Q: The target is a bacterial class II aldolase/adducin N-terminal domain-containing protein.

Target sequence: MVKETDIRSEIVYAGKRLKEGGLVTSTDGNISIKDDKYIFITPSGYNKGELNESDIIKISIDAERIDNVIPKPSMEFFMHQFIYRKRPDIRAIIHTHAPFSTSFTVKGSIPDYSLLLESEYLPEASLLGEFKPGSMELARAAGDTSKNYDIILLKKHGVIVLGKDMKKVLEVTERFEFLCRINIYSKLL

Starting minibinder: MKLYRTEDSDGDFALMTVDSATGKMIEFAMRSDEADADAFVDARKDKYEIIEVTEAEFDAIFNAAR

Backbone model:
Amino acid sequence: MVKETDIRSEIVYAGKRLKEGGLVTSTDGNISIKDDKYIFITPSGYNKGELNESDIIKISIDAERIDNVIPKPSMEFFMHQFIYRKRPDIRAIIHTHAPFSTSFTVKGSIPDYSLLLESEYLPEASLLGEFKPGSMELARAAGDTSKNYDIILLKKHGVIVLGKDMKKVLEVTERFEFLCRINIYSKLL
Amino acid sequence: MKLYRTEDSDGDFALMTVDSATGKMIEFAMRSDEADADAFVDARKDKYEIIEVTEAEFDAIFNAAR
């Protein structure tokens, strides 16, 4: 049985690591872990590298009263909720505006996995069209796409990575960003 | 007070309650079983006008009410 304080500390740790790696800036990004009944998610308007465990918001997977939750949950909470509903097998989601991954969403393409031999172990990625951040249309599209993809690129927005535990999701987030970075650097040579 | 309900293409239900005076969403719920969705509605039908809508209509109302 995973204790709630372990879930909160994993999210705090992931935030610190993402900030140190330059994958989140200012107050962008959102991180969640799900247990059987609840989604634990980062708050809106917070620096993800400076979170305390008490800042993490606990919301029922089925969602209920959300009008009085303080601090306010991530603007993308419903995107996370839809993904978890469509993929009951996963426990962790990271969404970032990581610069090299996001650059590919602006270009409108997926990075070439063949440029790095170890990229064969990364999940496949899908590129979605342009949706307003925080919209129900984004939540539905991300949820539907998550049925077949563990990496979802959002045109002009950022990247979503989902998986069975936060350690793996964090690793994939970092490695996918590195692949994007190498893709871009190799073209500058 | 209004309760909006929609069913998606996977057979999942989304439901929300909206304060008619403020236009603000009070509750949002998802259910994977029609009986559970009906129970959500039944618990609220004395207080809320029940409105079944398309996904597109639901999404528009959600975006305006959040």
């Amino acid at each position: 049985m995973v204790k709630e304080t372990d879930i909160r500390s994993e999210i705090v740790y992931a935030g610190k690591r993402l900030k140190e790696g330059g994958l989140v800036t200012s107050t962008d990004g959102n991180i969640s872990i799900k247990d059987d009944k609840y989604i634990f998610i980062t708050p809106s308007g917070y620096n993800k590298g400076e979170l305390n465990e008490s800042d993490i918001i606990k919301i029922s997977i089925d969602a209920e009263r959300i009008d009085n939750v303080i601090p306010k949950p991530s603007m993308e909470f419903f995107m996370h909720q839809f993904i978890y509903r469509k993929r009951p097998d996963i426990r962790a989601i990271i969404h970032t505006h990581a610069p090299f991954s996001t650059s590919f969403t602006v270009k409108g393409s997926i990075p070439d996995y063949s440029l790095l031999l170890e990229s064969e172990y990364l999940p496949e990625a899908s590129l979605l069209g342009e949706f307003k951040p925080g919209s129900m249309e984004l939540a539905r599209a991300a949820g539907d796409t998550s049925k077949n993809y563990d990496i979802i690129l959002l045109k002009k927005h950022g990247v979503i990575v989902l998986g069975k535990d936060m350690k793996k999701v964090l690793e994939v987030t970092e490695r996918f960003e590195f692949l994007c970075r190498i893709n871009i650097y190799s073209k500058l040579l | 007070m209004k309760l909006y309900r929609t069913e998606d293409s996977d057979g999942d239900f989304a439901l929300m309650t909206v304060d008619s005076a403020t236009g603000k969403m009070i509750e949002f719920a998802m259910r994977s079983d029609e009986a559970d969705a009906d129970a959500f509605v039944d618990a609220r039908k004395d207080k809320y006008e029940i409105i079944e809508v398309t996904e597109a209509e639901f999404d528009a109302i959600f975006n305006a009410a959040r």

A: Every structure and every effect on binding described here is predicted by computation rather than measured.

Q: What happens when the binder takes p.Glu55Tyr and p.Asp59Asn?

A: The pair underperforms the start by a wide margin in silico. Glu55 and Asp59, on the binder's second helix, both form salt bridges with target Arg140. Their neutral replacements cannot, which may be why the variant has no reliable placement on the target. The start remains the reference, the best design so far, on which each step builds.

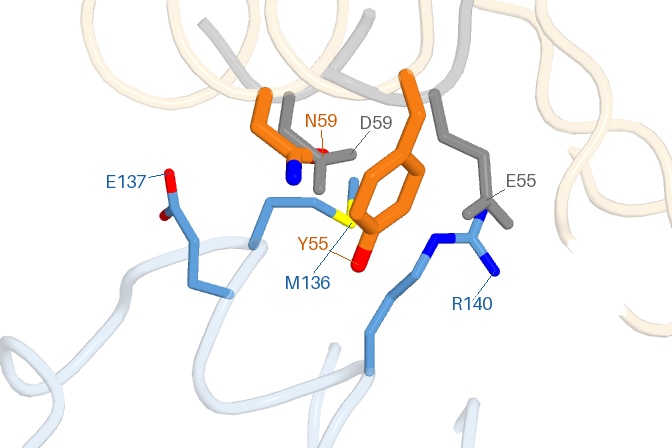
Changes p.Glu55Tyr and p.Asp59Asn near target Met136, Glu137 and Arg140, with old side chains gray, new ones orange and target residues blue. Each close-up shows one of several predicted models, with close polar atoms joined by dashes; a bond that most other predictions lack is treated as absent in the text.

Q: What about p.Asp12Glu with p.Ala65Ser?

A: This design outperforms the reference in silico and takes its place. On the binder's second strand, Asp12 pairs with target Lys86, whereas the longer Glu12 pairs with target Arg85. Binder Met25 also gains contact with target Ile66. Position 65, in the second helix, has no steady partner before or after. The new salt bridge is a plausible cause, but neither change is tested alone.

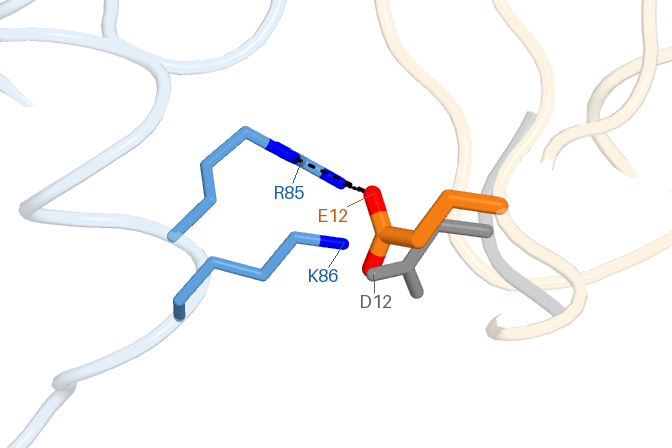
Change p.Asp12Glu beside target Arg85 and Lys86.

Q: How does p.Asn63Phe fare?

A: It underperforms badly in silico. Asn63, in the binder's second helix, rests against target Ser135 and hydrogen-bonds to target Glu137 and the Met136 backbone. A phenyl ring cannot supply those bonds, a likely reason that no convincing complex emerges.

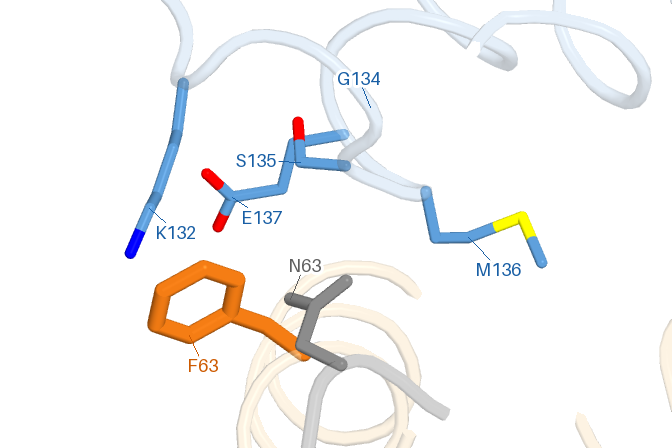
Change p.Asn63Phe with target Ser135, Met136 and Glu137.

Q: And p.Glu12Asp together with p.Met30Trp?

A: In silico, they underperform the reference. Binder position 12 switches back from target Arg85 to Lys86. On the binder's third strand, Trp30 touches target Gln81 as well as Met30's partners, Phe82 and Arg85, and binder Met25 picks up target Phe78. However, the backbone hydrogen bonds from binder position 30 to target Asp62 and from binder Ile26 to target Ile66 disappear. The bulky ring may disturb the strand pairing, though the other change could also contribute.

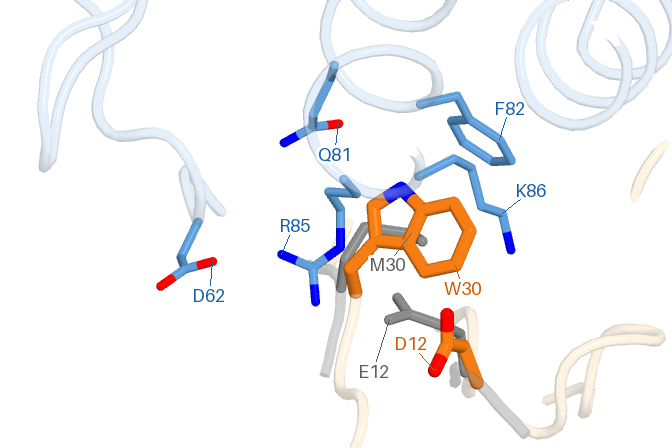
Changes p.Glu12Asp and p.Met30Trp among target Asp62, Gln81, Phe82, Arg85 and Lys86.

Q: What does p.Ala14Asn do?

A: It outperforms the reference in silico and is carried forward. Ala14, on the binder's second strand, makes no lasting contact, while Asn14 hydrogen-bonds to target Arg140. Binder Met25 also comes to lie against target Phe78, and binder Met30 against target Gln81. The small amide seems to have the reach and polarity to engage an arginine that alanine leaves alone.

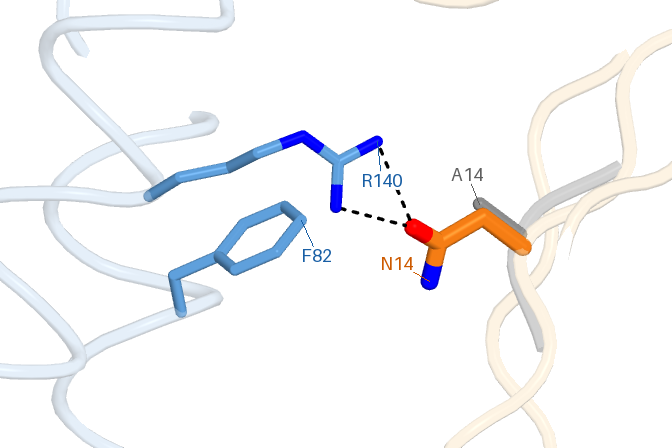
Change p.Ala14Asn near target Phe82 and Arg140.

Q: Suppose the step is p.Asp10Tyr plus p.Met30Gln?

A: The design then underperforms heavily in silico. In a binder loop, Asp10 forms salt bridges with target Lys86 and Lys147, despite lying near the like charge of target Asp144. Tyr10 trades these for packing against target Arg140 and Asp144. Binder Gln30 still meets target Phe82 and Arg85 but loses Gln81 and the backbone bond to Asp62. Lost charge pairing and looser strand pairing could both matter.

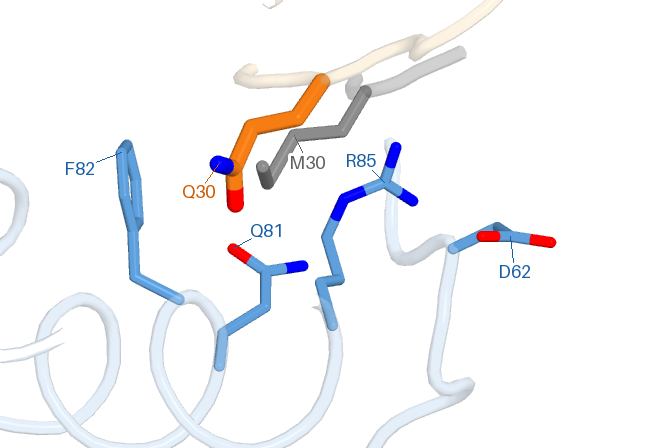
Change p.Met30Gln with target Asp62, Gln81, Phe82 and Arg85.

Q: What comes of p.Arg66Val?

A: It greatly underperforms in silico. Arg66, the binder's last residue, hydrogen-bonds to the target backbone at Met75 and Gly134 and leans on target Phe78. With valine, the binder's position becomes uncertain, suggesting that this spot needs a long side chain able to donate hydrogen bonds.

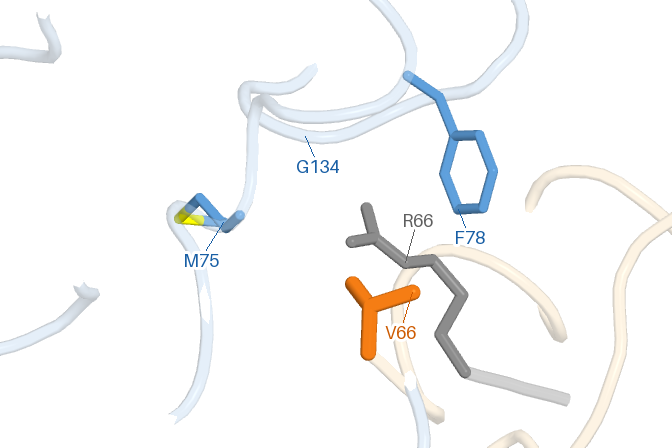
Change p.Arg66Val beside target Met75, Phe78 and Gly134.

Q: How about p.Ser9Tyr and p.Phe62Glu?

A: Together they underperform by a large margin in silico, and no dependable binding arrangement appears. Binder Ser9 is a loop residue without a steady partner, but Phe62, on the second helix, sits against target Phe78 and Met136. Putting a charge on that nonpolar patch is the likelier problem, although the step does not separate the two.

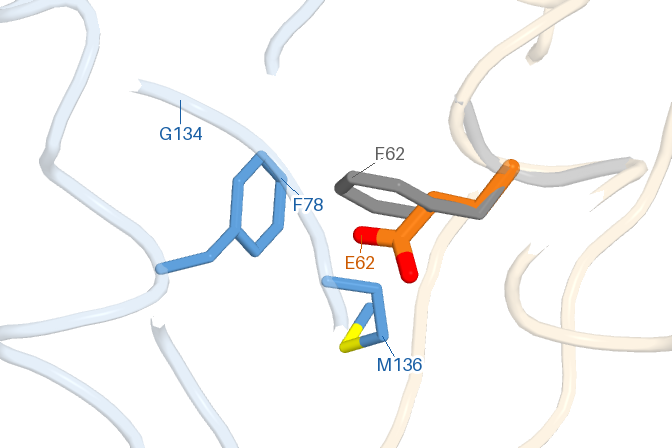
Change p.Phe62Glu, overlaid on the earlier design's pose, with target Phe78, Gly134 and Met136.

Q: What follows from p.Glu55Gln with p.Asn63Trp?

A: The variant strongly underperforms in silico, and it docks differently. Binder Gln55 hydrogen-bonds to target Glu20, while binder Trp63 lies against target Glu10, Tyr13, Met166 and Lys167. The former salt bridge to target Arg140 and hydrogen bonds to Met136 and Glu137 are gone from these positions, so they probably help hold the binder at its original site.

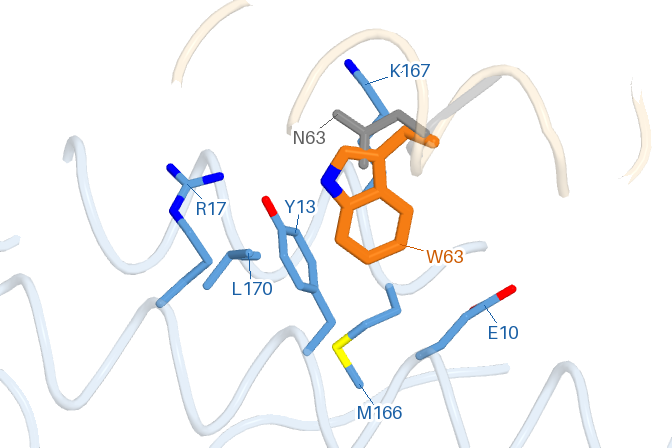
Change p.Asn63Trp, with the old binder overlaid on the new pose, near target Glu10, Tyr13, Met166 and Lys167.

Q: And p.Ala35Asp with p.Asn63Asp?

A: In silico this pair underperforms severely, leaving the complex poorly defined. Ala35, in the binder's first helix, has no regular contact to lose. Binder Asp63 keeps asparagine's size but replaces a hydrogen-bond donor with a negative charge, at a position facing target Glu137. Repulsion there is a reasonable guess, without excluding an effect of the other change.

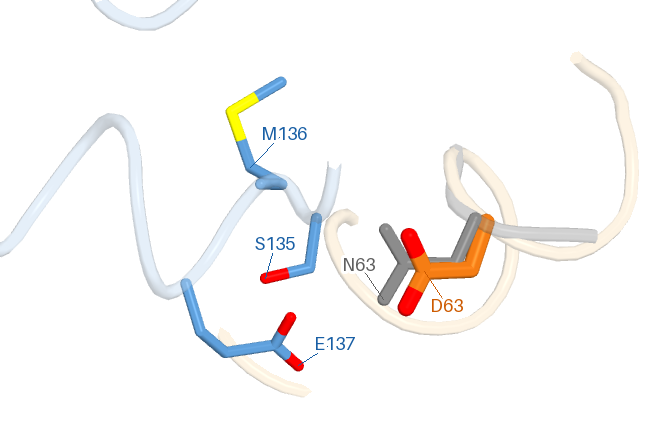
Change p.Asn63Asp, overlaid on the earlier design's pose, with target Ser135, Met136 and Glu137.

Q: Where do p.Phe62Tyr and p.Arg66Glu lead?

A: To a design that far underperforms the reference in silico and cannot be placed with confidence. Binder Tyr62 adds a hydroxyl to a ring that faces nonpolar target Phe78 and Met136. Binder Glu66 lacks arginine's donor groups for the target backbone at Met75 and Gly134. Either could be costly.

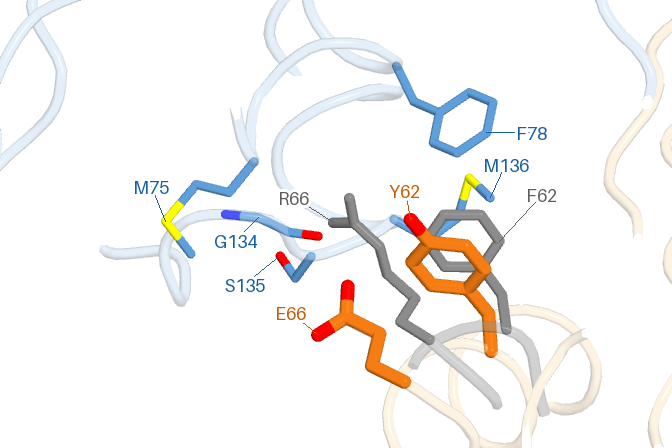
Changes p.Phe62Tyr and p.Arg66Glu near target Met75, Phe78, Gly134 and Met136.

Q: What is the result of p.Glu55His and p.Asp59Glu?

A: They underperform sharply in silico. Binder His55 still touches target Arg140, but with a hydrogen bond in place of the salt bridge. Binder Glu59 keeps its bridge to that arginine, yet now presses against the like-charged target Glu137. Binder Asn14 also loses its bond to target Arg140. The network around this arginine appears sensitive to charge, side-chain length or both.

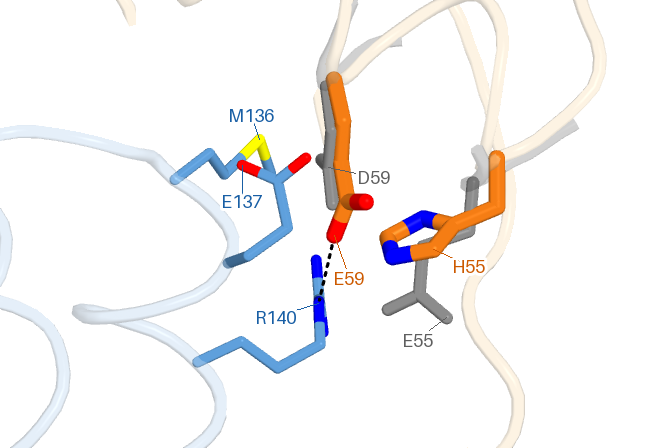
Changes p.Glu55His and p.Asp59Glu around target Met136, Glu137 and Arg140.

Q: How do p.Met25Trp and p.Phe28Ser do?

A: The combination underperforms drastically in silico, with no trustworthy docking. Binder Met25, in a loop, touches target Phe78. Phe28, on the binder's third strand, nestles among target Phe78, Gln81, Phe82 and Met136 and pairs its backbone with target Glu64. Serine would leave that largely hydrophobic space unfilled, and tryptophan may crowd its edge.

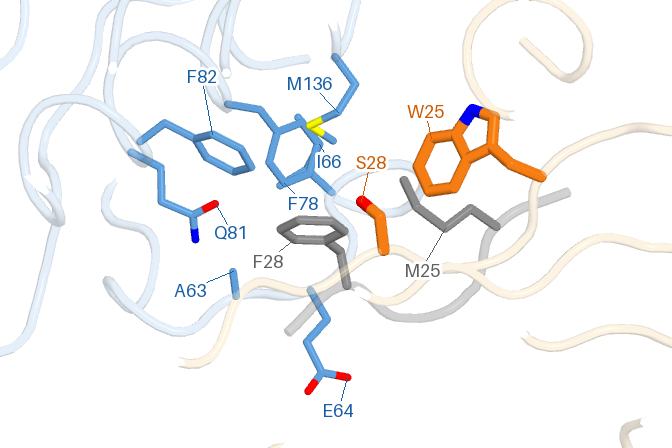
Changes p.Met25Trp and p.Phe28Ser with target Glu64, Phe78, Gln81, Phe82 and Met136.

Q: What about p.Met30Ile plus p.Ala64Lys?

A: This step outperforms in silico and gives the new reference. Binder Ile30 retains methionine's contacts with target Gln81, Phe82 and Arg85, and its backbone bond to Asp62. Binder position 64, in the second helix, stays without a steady partner. Binder Ile26 gains a backbone bond to target Asp67, although binder Ser32 loses a bond to target Arg85 and binder Glu27 nears the like charge of target Glu64. Beta-branched isoleucine may steady the strand, but the credit belongs to the pair.

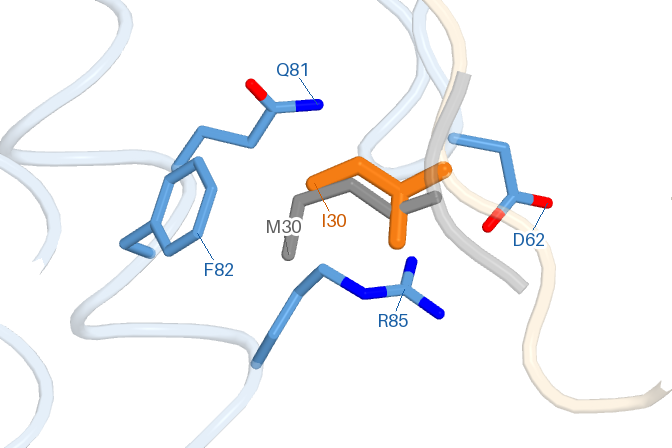
Change p.Met30Ile beside target Asp62, Gln81, Phe82 and Arg85.

Q: What happens with p.Glu27Lys?

A: It underperforms by a long way in silico. Glu27, on the binder's third strand, lies against target Glu64 and Arg65. Lysine might be expected to relieve the repulsion between the glutamates, yet no reliable complex results. It may instead repel target Arg65, but the contacts do not settle this.

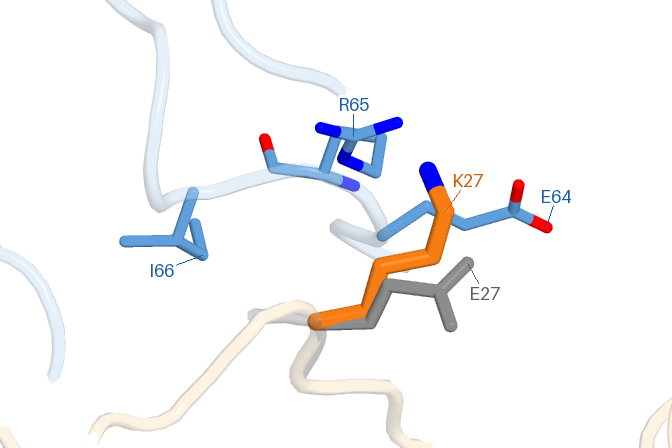
Change p.Glu27Lys, overlaid on the earlier design's pose, with target Glu64, Arg65 and Ile66.

Q: And p.Asn14Phe combined with p.Phe28Met?

A: That design greatly underperforms the reference in silico. Binder Phe14 gives up the hydrogen bond to target Arg140 for contact with target Phe82. Binder Met28 keeps most of the ring's partners but loses target Gln81. Along the same strand, binder Ile26 loses its backbone bond to target Asp67, and binder Arg31 its salt bridge to target Glu64. The new nonpolar contact apparently does not repay these losses.

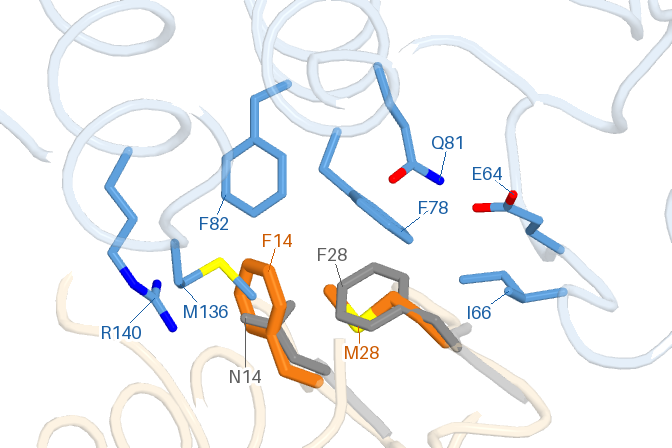
Changes p.Asn14Phe and p.Phe28Met among target Glu64, Phe78, Gln81, Phe82, Met136 and Arg140.

Q: What does p.Phe28Met do by itself?

A: It underperforms in silico, though less than the pair. Binder Met28 holds the backbone bond to target Glu64 and touches Phe78 and Met136, but no longer Gln81 or Phe82. A flexible chain seems to fill this space less well than a ring. The comparison also suggests that p.Asn14Phe adds a cost in the previous step.

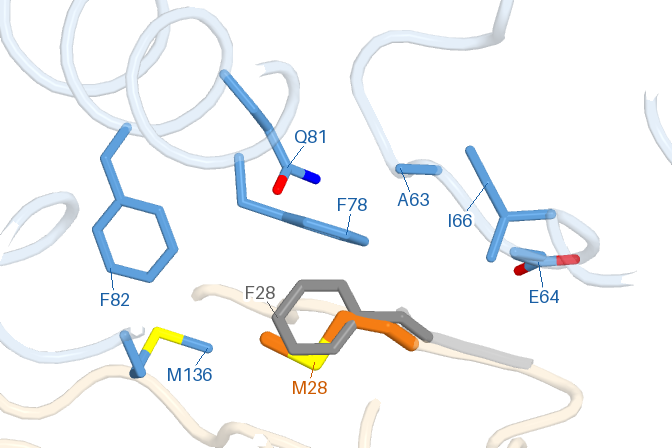
Change p.Phe28Met near target Glu64, Phe78, Gln81, Phe82 and Met136.

Q: How does p.Ile30Thr compare?

A: In silico, it underperforms the reference. Binder Thr30 touches and hydrogen-bonds to target Arg85, but loses Gln81, Phe82 and the backbone bond to Asp62. Binder Arg66 also shifts its packing from target Phe78 to Gly134. Since threonine is beta-branched too, branching alone seems insufficient without isoleucine's nonpolar bulk.

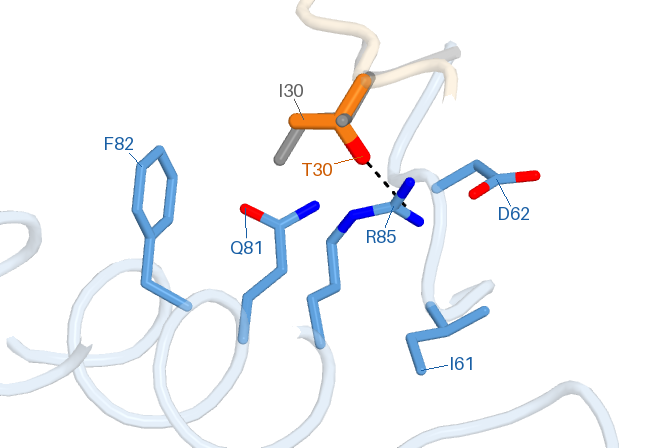
Change p.Ile30Thr with target Asp62, Gln81, Phe82 and Arg85.

Q: Which design is best overall?

A: The one carrying p.Asp12Glu, p.Ala14Asn, p.Met30Ile, p.Ala64Lys and p.Ala65Ser. It far outperforms the start in silico, and its interface is predicted with confidence.

Final sequence: MKLYRTEDSDGEFNLMTVDSATGKMIEFAIRSDEADADAFVDARKDKYEIIEVTEAEFDAIFNKSR

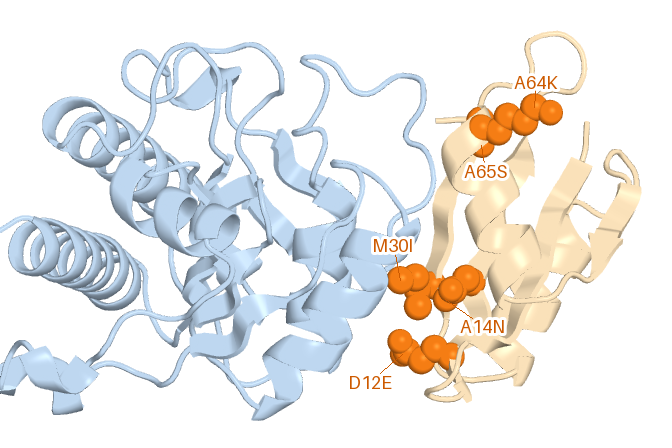
The whole final complex, with the target pale blue, the binder pale orange and side chains that differ from the start as orange spheres.

Q: What does this target want from a binder?

A: The predictions favor a binder strand whose backbone, at positions 26, 28 and 30, pairs with the target loop from Asp62 to Asp67. Beside it, binder Phe28 and Phe62, helped by Met25, cover the hydrophobic patch formed by target Phe78, Phe82 and Met136. A medium-sized nonpolar side chain such as isoleucine suits binder position 30.

Around that core, they favor acidic binder residues facing the target's basic ones: Asp10 with Lys86 and Lys147, Glu12 with Arg85, and Glu55 and Asp59 with Arg140, which also bonds to binder Asn14. Binder Asn63 and Arg66 supply hydrogen bonds to the target backbone.

They disfavor removing those hydrogen-bonding groups, replacing the ring at binder position 28, reversing the charge at 27 or making 30 small and polar. On the less direct evidence of paired changes, they also disfavor neutralizing the acids at binder positions 10, 55 and 59, or adding polarity at 62.